A largely helical protein surface poses a mixed problem of recognition. Its backbone is mostly occupied with its own hydrogen bonds, so a binder must read side chains, covering the nonpolar ones without stranding nearby charges away from water. The target here, a cytoplasmic protein from Snodgrassella, presents such a surface to a nanobody.

Target sequence: MIKDPKIAEEVKDLMFKITNELNESLFKVRDCCPQDEFNAYRRVVGHIMSEMFDFLAPLFHEHPELKPKEWD

Starting nanobody: QVQLVESGGGLVQPGGSLRLSCAASGRDSDLDDIFAMAWFRQAPGQGLEAVATIYFHRGLTYYADSVKGRFTISRDNSKNTLYLQMNSLRAEDTAVYYCAARRFYNIFSRYWGQGTLVTVSS

A model of the two together, with the target as the first chain:
Amino acid sequence: MIKDPKIAEEVKDLMFKITNELNESLFKVRDCCPQDEFNAYRRVVGHIMSEMFDFLAPLFHEHPELKPKEWD
Amino acid sequence: QVQLVESGGGLVQPGGSLRLSCAASGRDSDLDDIFAMAWFRQAPGQGLEAVATIYFHRGLTYYADSVKGRFTISRDNSKNTLYLQMNSLRAEDTAVYYCAARRFYNIFSRYWGQGTLVTVSS
Repeated sequence: MIKDPKIAEEVKDLMFKITNELNESLFKVRDCCPQDEFNAYRRVVGHIMSEMFDFLAPLFHEHPELKPKEWD
Repeated sequence: QVQLVESGGGLVQPGGSLRLSCAASGRDSDLDDIFAMAWFRQAPGQGLEAVATIYFHRGLTYYADSVKGRFTISRDNSKNTLYLQMNSLRAEDTAVYYCAARRFYNIFSRYWGQGTLVTVSS
């Protein structure tokens, strides 16, 4: 687990930025592509976000001050 | 759209047990976007307290200190149902219990159930 709180904050900020960009791409594929292509892409993004959130949960346990209030 | 419906609340004596259920329904694509579910509770005159959370990917679970060792969160993927097993109940566990679900599109937005009342009293 990342112990340095400044580095932990940088990793958290990066992962939330990636989350936002992945969400934006999901909206574009939903709006611009056939349903079967969107469903396939959504599954990929879901796996990526699931790994990210499995990492972030224990990071927030180690660094409670970094945890957004709505996380729990 | 996802709808969450809680059940299993009621009146129980201190030291007793209850099992809460939360059924999730909606389009399969909407249900597939959920990555975590949780139980929250609100006692009279108190704010909302997170009780237990389960993350779907690897099954990581988290509990409030006040319920560790007494409550167990679990889910049945085949039925889209979340459970909270509550053992060794105490008067301070009296609250309305809410089921909540988090989705990939907006990770701070939650679907909420209507709540189910748990009363622990002699």

Residues are numbered sequentially along each chain, not by an antibody convention. All structures, and the effect of every change, are inferred from computational predictions rather than measured.

At the outset, the nanobody's CDR1 loop reaches target Arg42, CDR2 meets the acidic Glu51 and Asp54, and CDR3 spans the helices and the target's C-terminal end. This design is the initial reference. Each change is made to the current reference and is kept only if the new design ranks better.

Phe104→Ala, in CDR3, ranks worse. The phenyl ring lies against target Gly46, Met49 and Phe53, and a glycine in a helix leaves room for a large neighbor to approach. A methyl group probably cannot fill that space, although the alanine design cannot be placed reliably on the target.

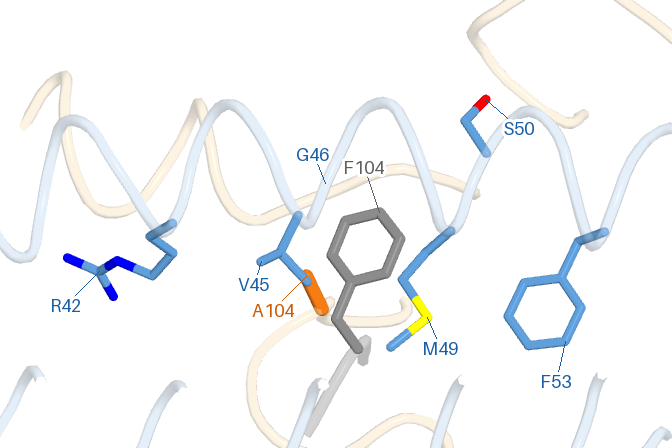
Phe104→Ala, with the old side chain in gray, the new one in orange, and target residues including Gly46, Met49 and Phe53 in blue. Only one of the repeated predictions is pictured each time, with dashes for its possible hydrogen bonds; the description keeps to bonds found in a majority of the models.

Arg58→Thr, in CDR2, is computed to be favorable and gives the new reference. Arginine forms a salt bridge with target Glu51 and touches Asp54, whereas threonine rests against His47 and Ser50. Its neighbors move too: binder Tyr55 leaves target Ala57 and Trp71 for Ser50 and Phe53, binder His57 shifts toward target Gly46, and binder Phe35 gains Met49. The shorter side chain may allow a different seating that outweighs the lost salt bridge.

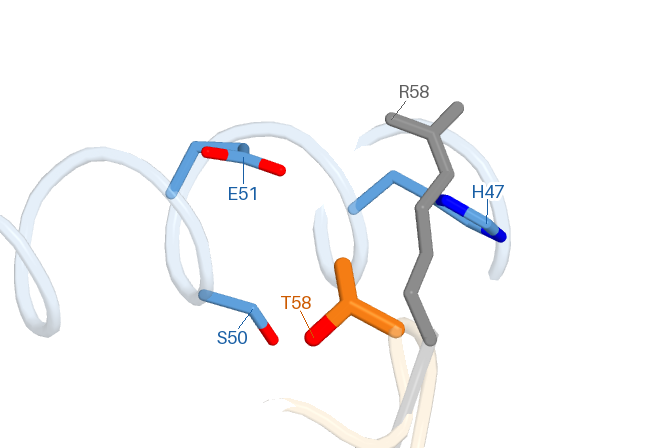
Arg58→Thr near target His47, Ser50 and Glu51, with the old binder superimposed on the new pose.

Phe104→Val is expected to reduce affinity. In the new seating the ring touches target Leu26, Arg42, Val45, Gly46 and Met49. No dependable arrangement emerges for valine, but its result and alanine's suggest that a nonpolar side chain here also needs reach.

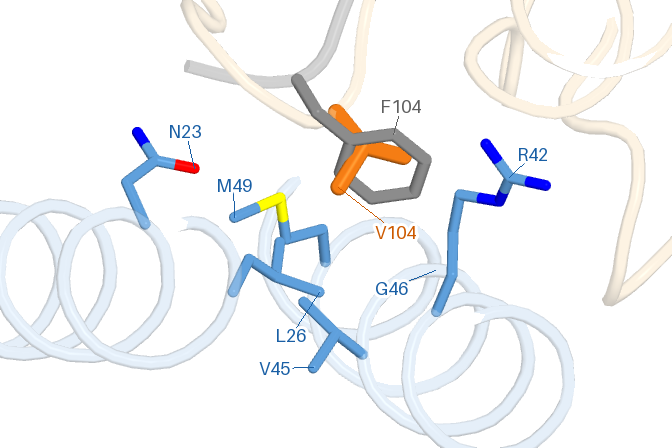
Phe104→Val among target Leu26, Arg42, Val45, Gly46 and Met49.

With His57→Asn, the design ranks far worse. The binder's histidine lies along target Arg43, Gly46 and His47, and its backbone hydrogen-bonds to His47. Asparagine keeps polar groups but gives up the ring, whose flat face may be what suits this stretch of helix. Its own contacts are uncertain.

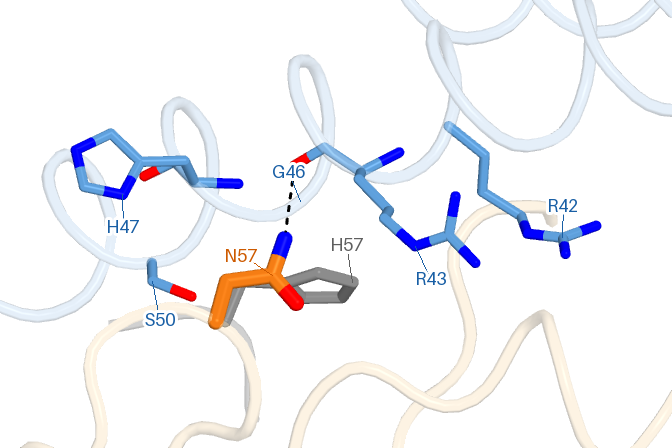
His57→Asn beside target Arg43, Gly46 and His47.

His57→Trp is computed to be strongly unfavorable, and the complex is too poorly defined to inspect. Aromatic character alone evidently does not reproduce histidine's fit over target Gly46. The indole may be too large to lie between Arg43 and His47.

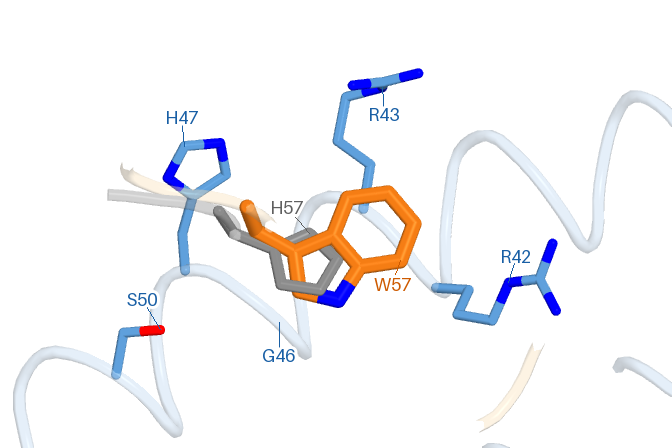
His57→Trp with target Arg42, Arg43, Gly46, His47 and Ser50.

His57→Gly ranks worse, with no trustworthy placement of the nanobody. Glycine could in principle keep the backbone hydrogen bond to target His47, so the cost more plausibly comes from lost ring contact or a looser loop.

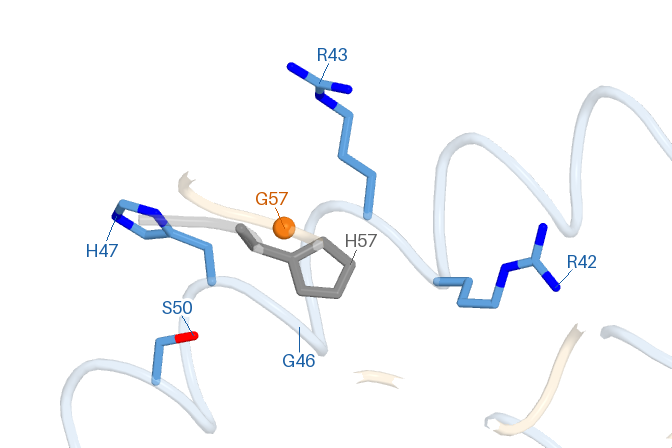
His57→Gly next to target Arg43, Gly46 and His47.

Tyr105→Phe, in CDR3, is expected to enhance affinity greatly, and it joins Thr58 in the reference. Both residues touch target Leu26 and Phe27 and make a backbone hydrogen bond to Asn23, but phenylalanine also reaches Arg30 and Phe38. A hydroxyl is costly to bury without a partner, and its removal may let the ring settle further into this largely nonpolar patch. Nearby, binder Ile107 gains target Asn23, while binder Phe108 exchanges Pro68 and Glu70 for Thr19.

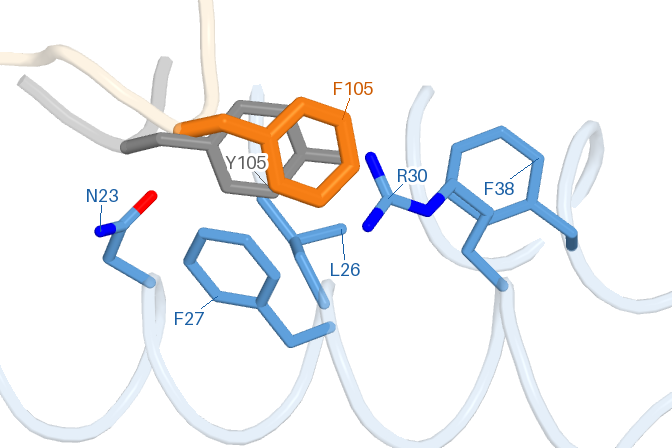
Tyr105→Phe among target Asn23, Leu26, Phe27, Arg30 and Phe38.

The design carrying Phe105→Ser ranks far worse. Its geometry is unresolved, but a small polar side chain would hardly cover target Leu26, Phe27 and Phe38 as the ring does.

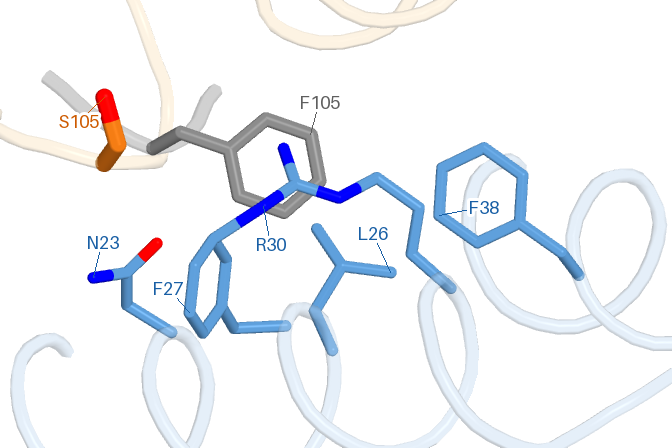
Phe105→Ser beside target Leu26, Phe27, Arg30 and Phe38.

Phe105→Leu is computed to be unfavorable. Leucine still touches target Leu26, Phe27 and Arg30, but loses Phe38 and the backbone hydrogen bond to Asn23. Elsewhere, binder His57 loses its packing against target His47, while binder Phe35 gains Gly46 and Ser50. The milder penalty than serine's suggests that nonpolar bulk does part of the job and the ring's length and shape do the rest.

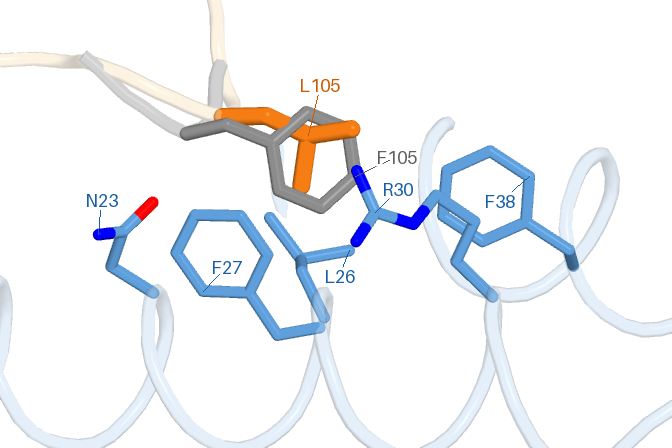
Phe105→Leu with target Asn23, Leu26, Phe27, Arg30 and Phe38.

Leu60→Lys, in CDR2, is expected to reduce affinity sharply. Leucine lies against target Glu51 and Asp54, and lysine replaces that packing with a salt bridge to Glu51. The charges are complementary, but an exposed ion pair competes with water and may return less than the close fit it displaces.

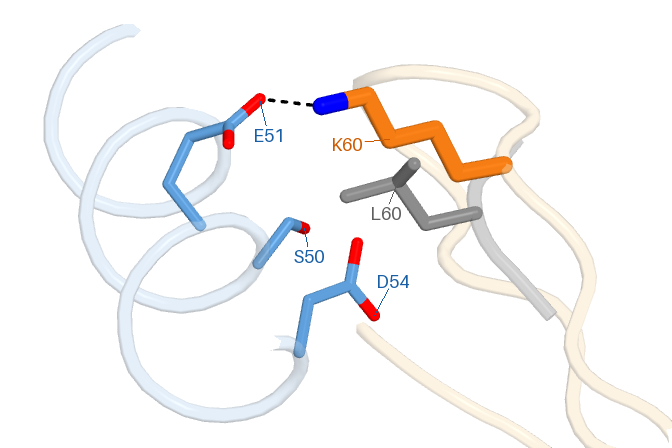
Leu60→Lys near target Ser50, Glu51 and Asp54.

Phe108→Tyr, in CDR3, ranks worse. Phenylalanine touches target Phe16 and Thr19, whereas tyrosine meets Asn20 and Glu70 and hydrogen-bonds to Asn20. The hydroxyl appears to draw the ring toward polar partners at the expense of more useful nonpolar contact.

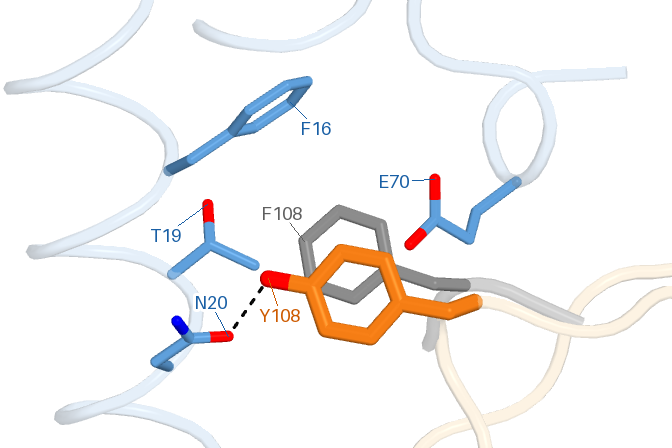
Phe108→Tyr among target Phe16, Thr19, Asn20 and Glu70.

His57→Gly, now made in the reference that carries Phe105, ranks far worse. Histidine here touches target Gly46 and His47 and retains its backbone hydrogen bond, while the glycine design again has no reliable placement. The improvement in CDR3 apparently does not make this CDR2 side chain dispensable.

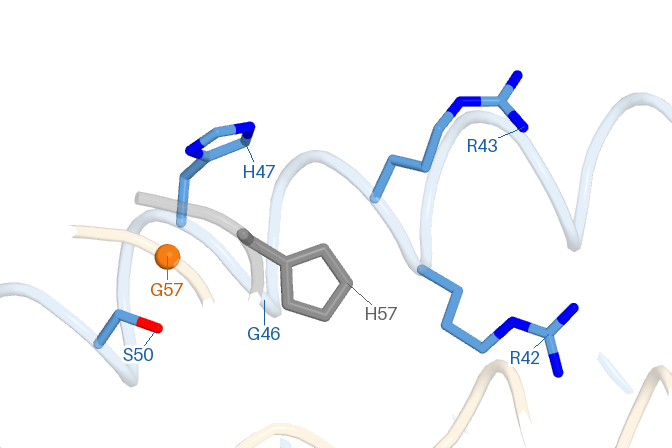
His57→Gly with target Gly46, His47 and their neighbors.

Ile107→Pro, in CDR3, is computed to be favorable and is carried into the reference. Proline keeps isoleucine's contacts with target Thr19, Asn23 and Met49 but gives up Phe53. Binder Phe108 now touches that ring, binder Tyr55 hydrogen-bonds to the Phe53 backbone, and binder Arg102 settles against target Trp71. Because proline restricts the backbone, it may hold the loop in a shape that serves the surrounding contacts.

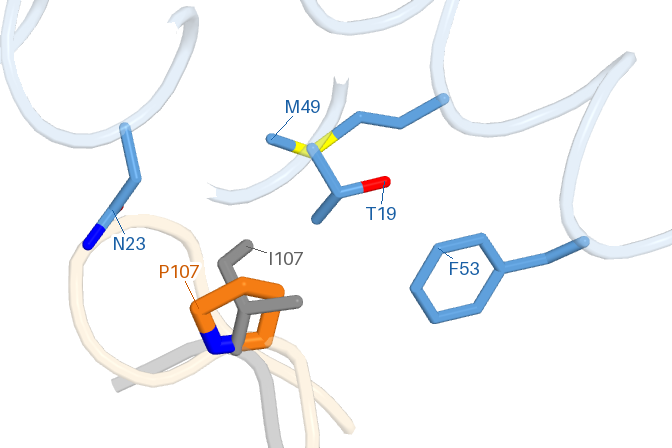
Ile107→Pro beside target Thr19, Asn23, Met49 and Phe53.

Arg110→Ala is expected to reduce affinity greatly. This CDR3 arginine hydrogen-bonds to the backbone of target Trp71 and lies against the terminal Asp72, with which it forms a salt bridge. Alanine makes no persistent contact, and binder Phe108 also loses target Phe53. Arginine's length and charge probably secure the acidic end of the target chain.

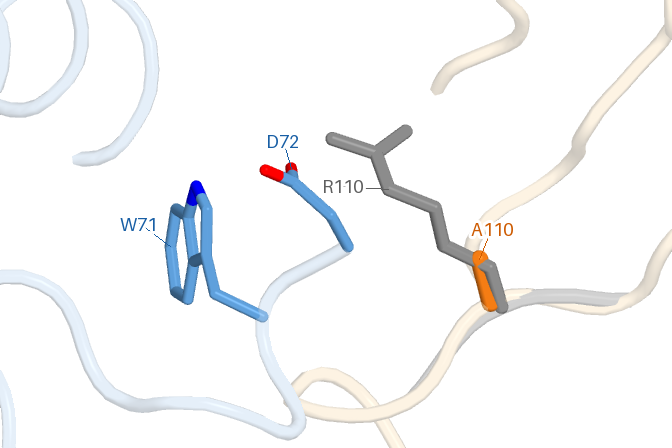
Arg110→Ala next to target Trp71 and Asp72.

With Leu60→Trp, the design ranks far worse. Tryptophan touches target Glu51 and Asp54 just as leucine does, so the local contacts do not explain the result. Binder Tyr55 does lose its hydrogen bond to the backbone of target Phe53, a hint that the added bulk disturbs CDR2.

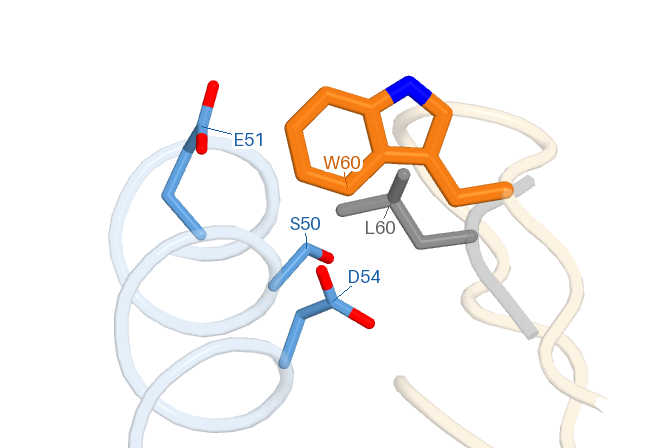
Leu60→Trp near target Ser50, Glu51 and Asp54.

Pro107→Trp is computed to be strongly unfavorable. Tryptophan keeps proline's partners, adds target Leu22, Leu26 and Val45, and hydrogen-bonds to Asn23, while binder Thr58 gains target His47. However, binder Tyr55 loses its hydrogen bond to Phe53, Arg102 its packing against Trp71, and Phe108 its contact with Thr19. The indole seems to win its contacts by unsettling the rest of the interface, and proline's restraint on the loop is gone as well.

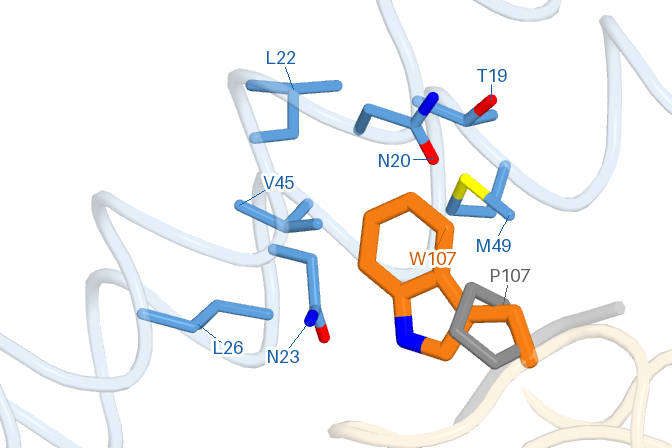
Pro107→Trp among target Thr19, Leu22, Asn23, Leu26, Val45 and Met49.

The best design overall combines Arg58→Thr, Tyr105→Phe and Ile107→Pro. It ranks far better than the starting nanobody, and its interface is predicted with confidence.

Final nanobody: QVQLVESGGGLVQPGGSLRLSCAASGRDSDLDDIFAMAWFRQAPGQGLEAVATIYFHTGLTYYADSVKGRFTISRDNSKNTLYLQMNSLRAEDTAVYYCAARRFFNPFSRYWGQGTLVTVSS

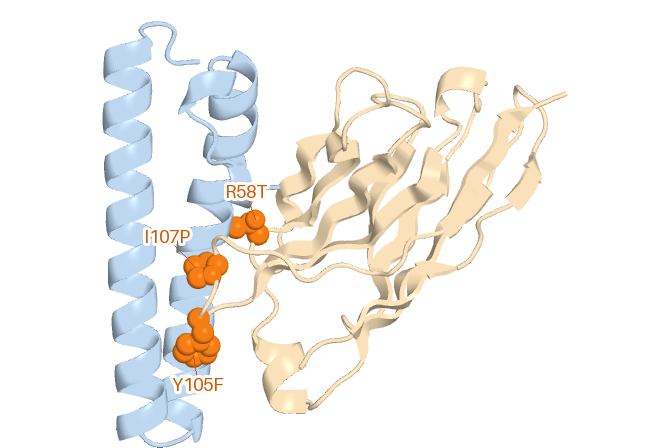
The final complex, with the target in pale blue, the binder in pale orange, and the side chains that differ from the start as orange spheres.

Against this target, the predictions favor a CDR3 that lays phenyl rings on the helices: binder Phe104 over target Gly46 and Met49, Phe105 against Leu26, Phe27 and Phe38, and Phe108 against Phe16 and Phe53. They also favor a compact, rigid proline at binder position 107 and a long, positive arginine at 110 to engage target Trp71 and Asp72. In CDR2 the preference is for moderate size and close fit, with histidine at 57 over target Gly46 and His47, a short threonine at 58 beside Ser50, and leucine at 60 against Glu51 and Asp54.

The predictions disfavor smaller side chains at binder positions 104, 105 and 110, a ring hydroxyl at 105 or 108, asparagine or glycine at 57, lysine at 60, and tryptophan at 57, 60 or 107. On this surface, an added salt bridge, hydrogen bond or nonpolar contact is best judged by what it displaces.